The target is a NUDIX hydrolase from Actinomycetes: MMLHRKTDELTQWEIPGGKLEPGEEPEQTAVRELREEVGVEVDIERRLGEREFFQGDCRMVYTWFLAAITSGRPEPLEPIHDRLSYHHVAEWADMVDQLSPNSRNFISEVSRGGISL

The starting design is a 94-residue minibinder: SKERVLVGIPKYLPPDDELAGNVAKRLAKAYLEDPENALKRVRKLAESAGSGEIVRQHIKKVVENTKDEEKRERLKEFLKKVEKIVKEEEAANN

Folding the sequences together gives this model.
Amino acid sequence: MMLHRKTDELTQWEIPGGKLEPGEEPEQTAVRELREEVGVEVDIERRLGEREFFQGDCRMVYTWFLAAITSGRPEPLEPIHDRLSYHHVAEWADMVDQLSPNSRNFISEVSRGGISL
Amino acid sequence: SKERVLVGIPKYLPPDDELAGNVAKRLAKAYLEDPENALKRVRKLAESAGSGEIVRQHIKKVVENTKDEEKRERLKEFLKKVEKIVKEEEAANN
Repeated sequence: MMLHRKTDELTQWEIPGGKLEPGEEPEQTAVRELREEVGVEVDIERRLGEREFFQGDCRMVYTWFLAAITSGRPEPLEPIHDRLSYHHVAEWADMVDQLSPNSRNFISEVSRGGISL
Repeated sequence: SKERVLVGIPKYLPPDDELAGNVAKRLAKAYLEDPENALKRVRKLAESAGSGEIVRQHIKKVVENTKDEEKRERLKEFLKKVEKIVKEEEAANN
């Protein structure tokens, strides 16, 4: 599942997610962000992997999770997202120019065997 | 047969001392070539918790270690602007 961001500054497909709040572990943030952005309750099933990279001069670690929906039906709840769509990971290779940097990094890890789905 | 979704969570990290030094050298060089771009990069960095002050400390070391007088004076100007940006970010977090 991907969210389509459409603002005056940026148009892209992206994996759901967001910043940690104080005192949160990434798993807790993942649950909260899916509730806020997509309107679903989830259980975190697997920690798929992580990658350190730079966004400009800022150092960051991005962690990906696989989550199972336990209740709710997915819909784009934030104004910056106009669409929600299901794309099989194999389809992402045909849309690389539309993907966020994090989504491209995820596909790269899947392709090189660093993440197993 | 539960439906499954991907989710990605970023964690911004302050740089370690070695990385902060390398970033400071790159920003100093950028300031000499394109001051406005370098200051934009400093502001984005300062918005990360703790990263602005660490890099500021290393920029000060770059100034102290610059032997060319003209470059050193320009980098002193850069340092003053960086100090202002870091102070502004600290005020915004209070």

The binder lays a strand along the target, pairing its backbone with target Val61, Thr63, Phe65 and Ala67. Side chains from this strand reach hydrophobic patches around target Leu34 and Trp92, while the binder's helices meet the region around target Asp57. All structures and binding effects described here come from computation rather than measurement. Each mutant is built on and compared with the baseline, the best design so far.

The first mutant changes binder leucine 6 to tryptophan and proline 10 to serine. Leu6 rests against target Trp92 and Phe106, and Pro10 against target Gly18 and Tyr62. The result is a better predicted binder and becomes the baseline. Trp6 additionally reaches target Ile15, Val89, Ile107 and Leu117, while Ser10 forms backbone hydrogen bonds with target Gly18 and Leu20. Both may help: the indole fills a hydrophobic pocket, and serine supplies the backbone NH that proline lacks.

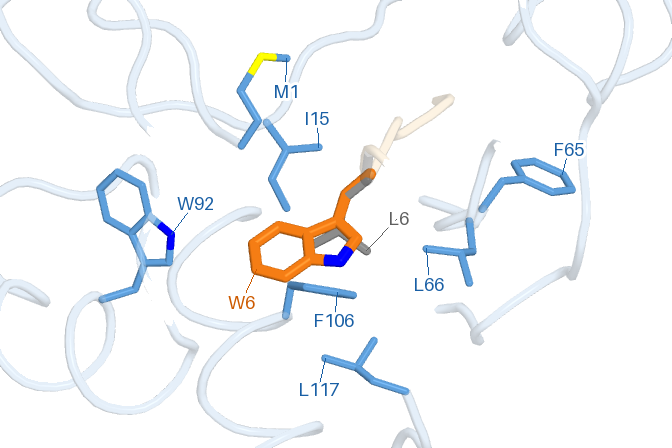
Leucine 6 to tryptophan, with the old side chain gray, the new one orange, and target residues including Ile15, Trp92 and Phe106 blue. Dashes in these pictures mark polar contacts in a single prediction; the text counts only contacts that most of the models share.

Next, glutamate 3 to tryptophan is paired with serine 10 to aspartate. Glu3 touches target Ile69 and hydrogen-bonds to Tyr86; Ser10 lies against target Tyr62. This mutant is a poorer predicted binder. Trp3 loses the Tyr86 hydrogen bond, Asp10 adds contacts with target Lys19 and Met60, and binder Trp6 slips away from target Ile15 and Ile107. The looser pocket may outweigh the gains.

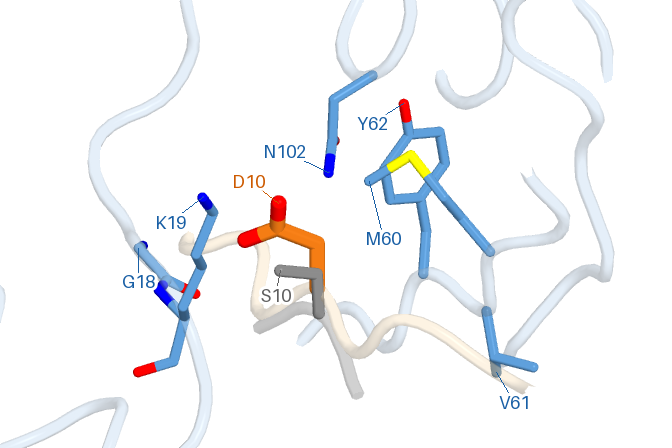
Serine 10 to aspartate, near target Lys19, Met60 and Tyr62.

Glutamate 3 to alanine revisits the site beside target Ile69 and Tyr86, together with leucine 19 to tyrosine, where the leucine touches target Phe54 and Arg59. Again the design is a poorer predicted binder. Ala3 keeps only its backbone bond, and Tyr19 hydrogen-bonds to the backbone of target Asp57. Binder Trp6 once more loses target Ile15 and Ile107, a possible common cause.

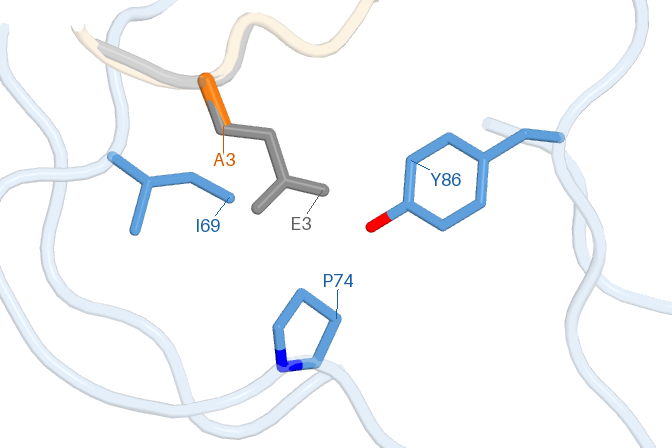
Glutamate 3 to alanine, beside target Ile69, Pro74 and Tyr86.

Another mutant combines isoleucine 9 to tyrosine with leucine 13 to isoleucine. Ile9 sits among target Leu20, Thr29, Ala30 and Phe65, and Leu13 against target Glu52, Arg59, Met60 and Val61. Predicted binding is essentially unchanged, so the baseline stays. Tyr9 trades target Ala30 for Pro26 and Thr63, and Ile13 keeps the same neighbors, suggesting that both sites accept other sizable, largely nonpolar groups.

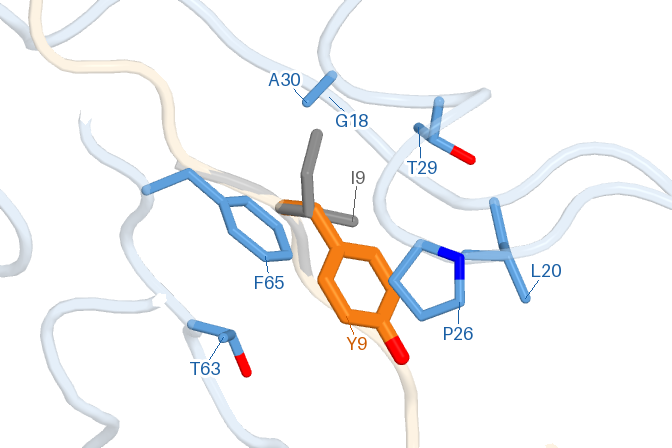
Isoleucine 9 to tyrosine, among target Leu20, Pro26, Thr29 and Phe65.

Glutamate 3 to lysine and arginine 4 to glutamate reverse neighboring charges. Glu3 hydrogen-bonds to target Tyr86, and Arg4 forms a salt bridge with target Glu45. The mutant is a comparable predicted binder and is not kept. Both interactions disappear and Glu4 faces a like charge, although the binder backbone now bonds to target Tyr86. These loop side chains probably contribute little.

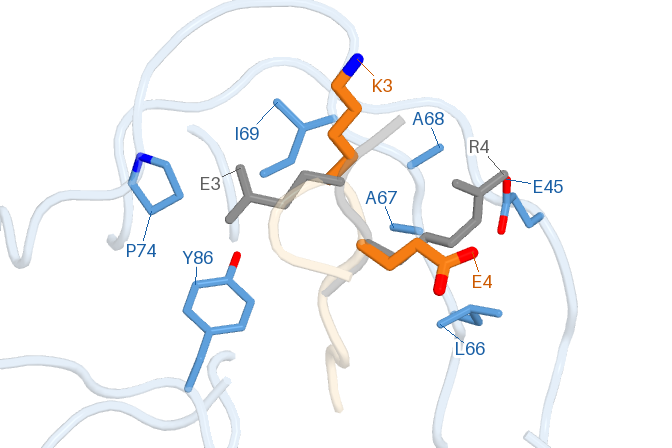
Glutamate 3 to lysine and arginine 4 to glutamate, near target Glu45, Ile69 and Tyr86.

Valine 7 to methionine comes with aspartate 16 to tryptophan. Val7 nestles against target Ala30, Leu34 and Phe65, whereas Asp16 only grazes target Arg59. The pair makes a poorer predicted binder. Met7 adds target Pro16 and Trp16 leans on target Arg59, but binder Val5 loses target Ile69, and binder Trp6 loses target Ile15 and Ile107. The new packing seems to come at the expense of the old.

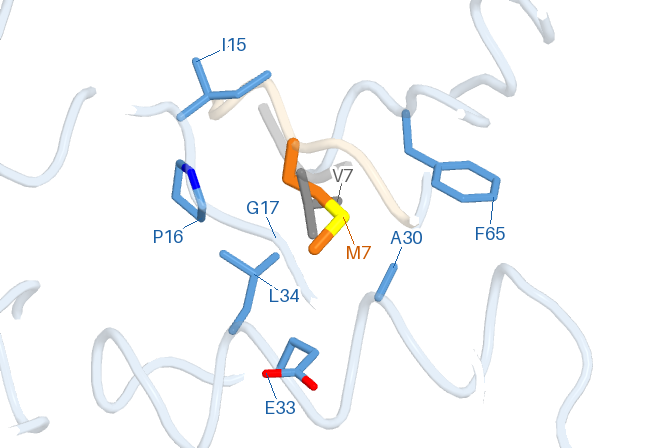
Valine 7 to methionine, among target Pro16, Ala30, Leu34 and Phe65.

The next substitutions are serine 10 to histidine and proline 15 to leucine. Ser10 contacts target Tyr62, and Pro15 brushes target Arg59. This is a better predicted binder, and both substitutions enter the baseline. His10 adds packing against target Gly18 and Lys19 and another hydrogen bond to the Gly18 backbone. Leu15 stays at the fringe, while binder Lys44 now meets target Cys58. Either the histidine's contacts or a loop freed of a proline could be responsible.

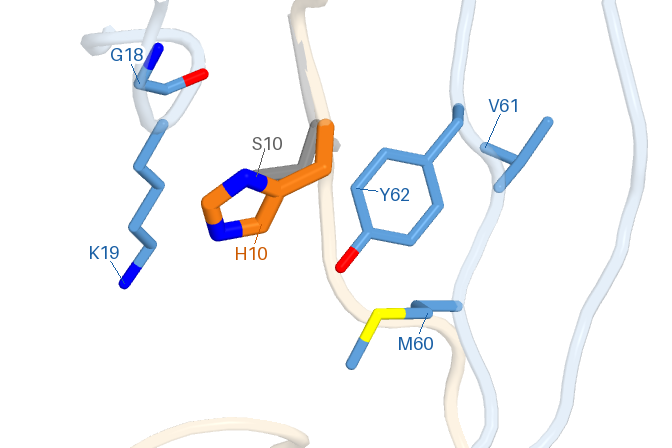
Serine 10 to histidine, beside target Gly18, Lys19 and Tyr62.

Lysine 2 to arginine and valine 5 to isoleucine follow. Lys2 touches target Ala68, and Val5 touches target Met1, Leu34 and Ile69. The mutant is neither a better nor a poorer predicted binder, and the baseline holds. Ile5 keeps valine's partners, while Arg2 gains salt bridges to target Asp43 and Glu45. Such bridges on a flexible terminus may be worth little.

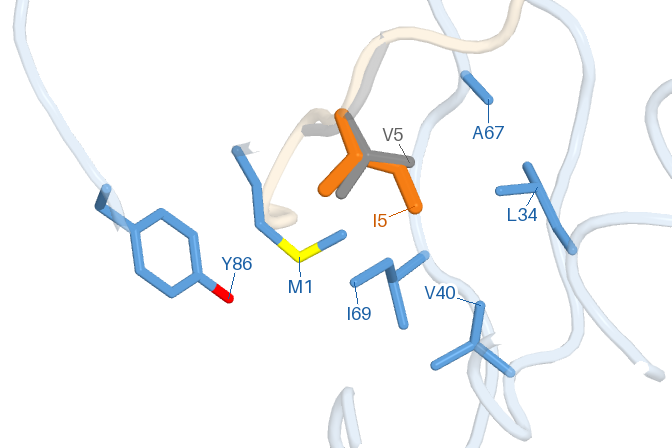
Valine 5 to isoleucine, near target Met1, Leu34 and Ile69.

Glutamate 3 to glutamine, beside target Ile69 and Tyr86, is combined with valine 7 to methionine, against target Ala30, Leu34 and Phe65. Predicted binding stays level, and neither is retained. Gln3 reproduces glutamate's contacts without the charge. Met7 reaches target Pro16, Gly17 and Glu33 but gives up packing with Phe65. Binder Trp6 keeps its contacts this time, which may be why methionine is tolerated here.

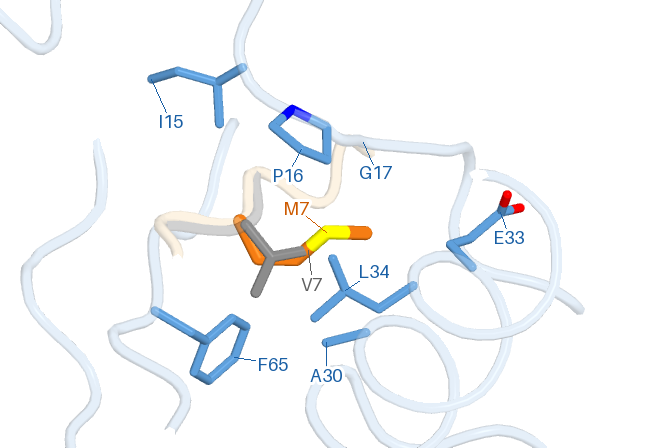
Valine 7 to methionine, with target Pro16, Gly17, Glu33 and Leu34.

In the binder's helices, arginine 26 to glutamate and arginine 41 to histidine replace residues that each form a salt bridge with target Asp57. A far poorer predicted binder results. Neither new side chain holds a lasting contact with the target, and binder Tyr12 and Leu13 lose some packing, although binder Leu15 moves onto target Asp57 and Cys58. Losing positive charge around that aspartate is the likely cost.

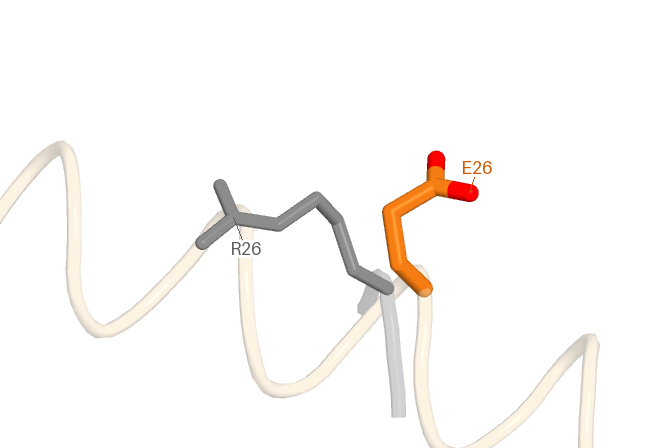
Arginine 26 to glutamate, with the old binder overlaid on the new pose and no target residue near enough to draw.

Tryptophan 6 to leucine is tried with histidine 10 to lysine. Trp6 fills the pocket around target Trp92, and His10 lies against target Gly18, Lys19 and Tyr62. The mutant is a poorer predicted binder. Leu6 reaches only target Trp92 and Phe106, while Lys10 keeps the backbone pairing but loses the extra bond to target Gly18. An underfilled pocket is a plausible cause, though lysine may share the blame.

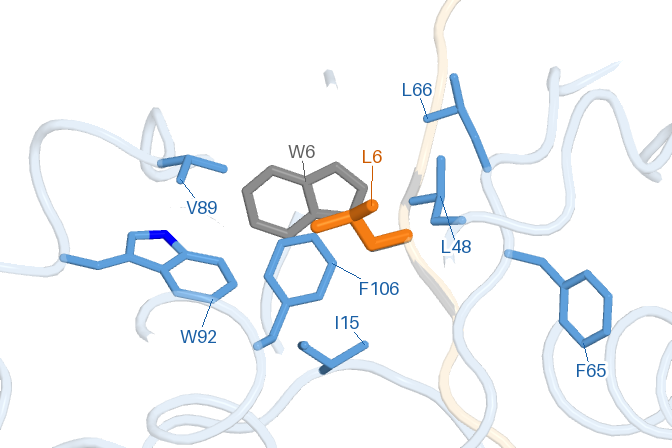
Tryptophan 6 to leucine, among target Ile15, Val89, Trp92 and Phe106.

Tyrosine 12 to arginine and lysine 44 to phenylalanine both alter neighbors of target Cys58; Tyr12 also contacts target Lys19 and Met60. This design is a much poorer predicted binder. Phe44 still touches target Cys58, but Arg12 loses target Lys19. An aromatic ring can lie along a lysine side chain, whereas arginine brings a like charge, which may account for the drop.

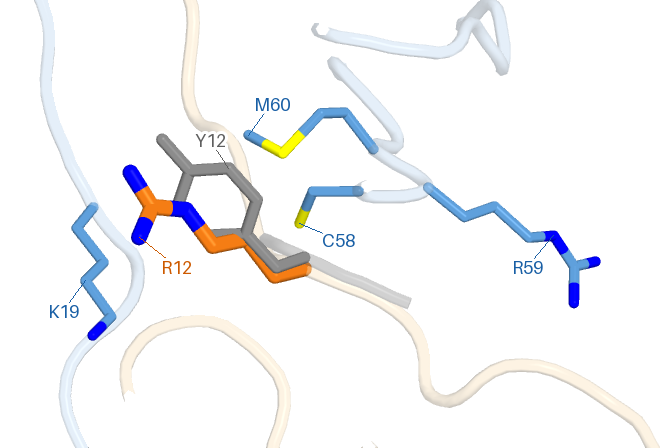
Tyrosine 12 to arginine, near target Lys19, Cys58 and Met60.

Isoleucine 9 to asparagine is joined by arginine 41 to proline. Ile9 occupies the patch containing target Ala30 and Phe65, and Arg41 pairs with target Asp57. Together they give a far poorer predicted binder. Asn9 hydrogen-bonds to the backbone of target Pro26 but leaves Ala30 and Phe65. Pro41 loses the salt bridge and may also distort its helix, so either substitution could be costly.

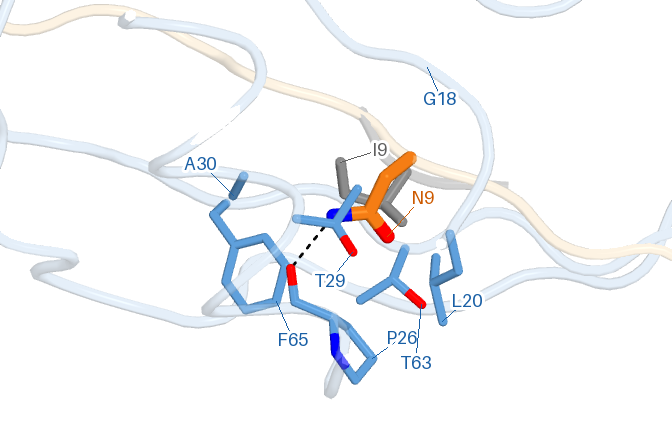
Isoleucine 9 to asparagine, among target Pro26, Ala30 and Phe65.

Valine 5 to serine and leucine 45 to glycine shrink two side chains. Val5 meets target Met1, Leu34 and Ile69, and Leu45 covers target Asp57 and Cys58. The result is an equivalent predicted binder, leaving the baseline in place. Ser5 retains target Met1 and its backbone bond, while Gly45 scarcely reaches the target. Neither original side chain appears essential.

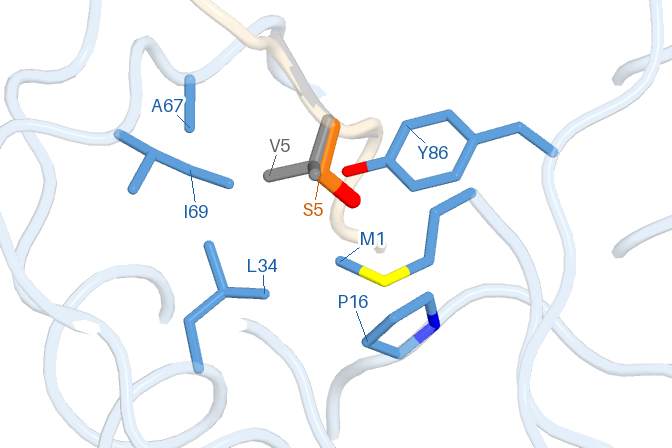
Valine 5 to serine, beside target Met1, Leu34 and Ile69.

Next come isoleucine 9 to threonine and histidine 10 to phenylalanine. Ile9 contacts target Leu20, Thr29, Ala30 and Phe65, and His10 makes its extra hydrogen bond to target Gly18. Predicted binding is about the same, and the mutant is set aside. Thr9 loses only target Leu20. Phe10 packs as histidine does without the extra bond, suggesting that this bond is dispensable.

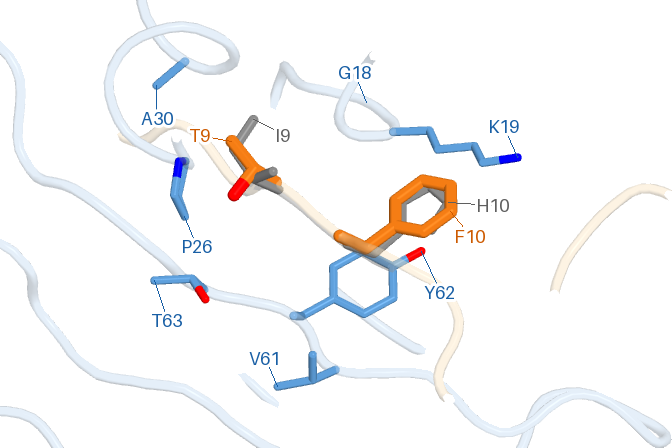
Isoleucine 9 to threonine and histidine 10 to phenylalanine, near target Gly18, Lys19, Ala30 and Tyr62.

Valine 5 to asparagine is paired with histidine 10 to serine. Val5 lies among target Met1, Leu34 and Ile69, and His10 against target Gly18, Lys19 and Tyr62. This mutant is a better predicted binder and becomes the baseline. Asn5 packs against target Ala67, Ile69 and Tyr86, taking over the Tyr86 hydrogen bond from binder Glu3. Binder Arg4 pairs its backbone with target Met1. Ser10 no longer touches target Lys19, which now hydrogen-bonds to binder Tyr12. The gain could come from either rearrangement.

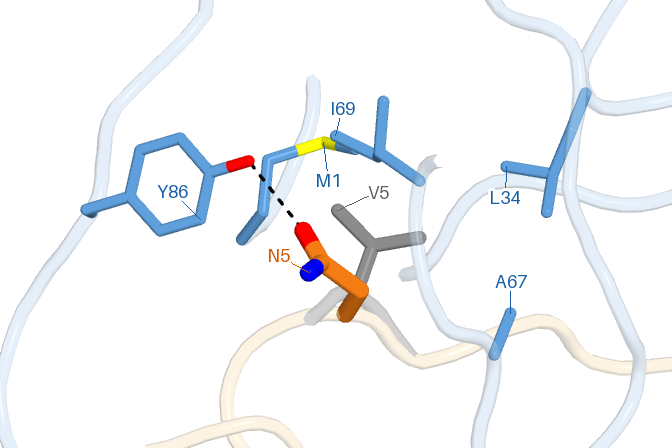
Valine 5 to asparagine, with target Met1, Ala67, Ile69 and Tyr86.

Leucine 13 to lysine comes with leucine 45 to isoleucine. Leu13 rests on target Glu52, Arg59, Met60 and Val61, and Leu45 on target Asp57 and Cys58. The outcome is a poorer predicted binder. Lys13 gains a salt bridge with target Glu52 but sits near positive Arg59 and loses Met60. Ile45 loses target Cys58, and binder Trp6 loses target Ile107. Repulsion and lost packing probably outweigh the bridge.

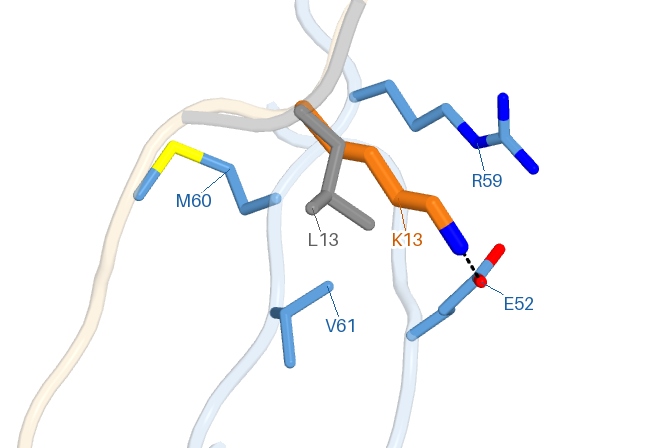
Leucine 13 to lysine, among target Glu52, Arg59, Met60 and Val61.

Lysine 2 to asparagine accompanies tyrosine 12 to tryptophan. Lys2 now only skims target Glu45 and Leu66, while Tyr12 packs against target Lys19, Cys58 and Met60 and hydrogen-bonds to the lysine. This is a poorer predicted binder. Asn2 makes no lasting contact, and Trp12 keeps the packing without the hydrogen bond, hinting that tyrosine's hydroxyl matters.

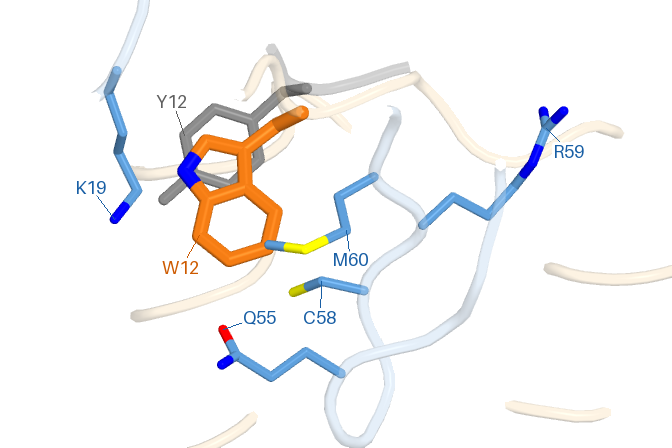
Tyrosine 12 to tryptophan, beside target Lys19, Cys58 and Met60.

Leucine 45 to valine and alanine 49 to leucine share a binder helix. Leu45 touches target Asp57 and Cys58, while Ala49 has no stable target partner. The pair yields a poorer predicted binder. Val45 loses target Cys58, and Leu49 gains no contact. Since glycine is tolerated at position 45, the contacts do not readily explain this result.

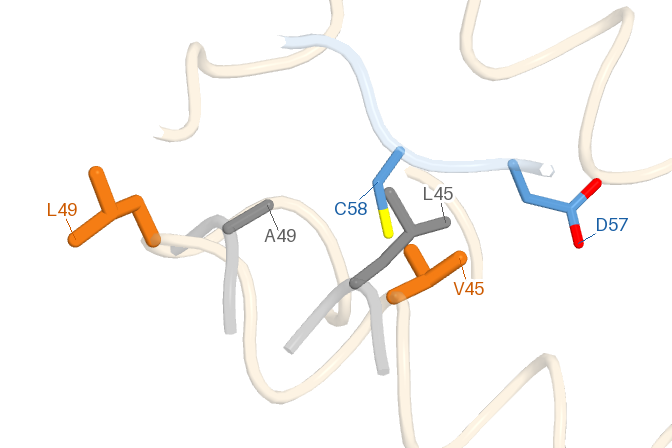
Leucine 45 to valine and alanine 49 to leucine, with target Asp57 and Cys58.

The best design overall carries valine 5 to asparagine, leucine 6 to tryptophan, proline 10 to serine and proline 15 to leucine. It is a far better predicted binder than the starting design, and its interface is modelled with confidence.

Its sequence is: SKERNWVGISKYLPLDDELAGNVAKRLAKAYLEDPENALKRVRKLAESAGSGEIVRQHIKKVVENTKDEEKRERLKEFLKKVEKIVKEEEAANN

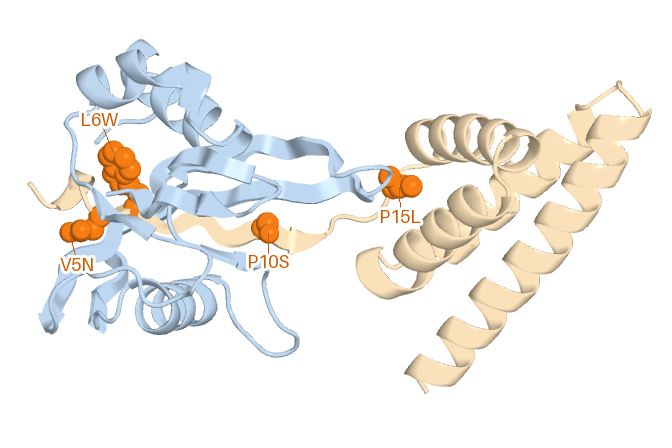
The final complex, with the target pale blue, the binder pale orange and side chains that differ from the start as orange spheres.

For this target, the predictions favor a binder strand that pairs its backbone with target Val61 through Ala67 on one side and Pro16 through Leu20 on the other. Because substitutions come in pairs, individual preferences are inferences. Binder position 6 appears to want tryptophan, seated fully enough to reach target Ile15 and Ile107. Positions 7, 9 and 13 suit side chains that preserve nonpolar packing. Position 10 favors a free backbone NH, with serine, histidine or phenylalanine all accommodated. Tyrosine is preferred at position 12, beside target Lys19, and asparagine suits position 5, beside target Tyr86. From the helices, binder Arg26 and Arg41 supply positive charge to target Asp57.

The predictions disfavor removing those arginines, placing charged residues at positions 10, 12 or 13, and adding contacts that loosen binder Trp6. They offer little reward for extra salt bridges at the binder's N terminus.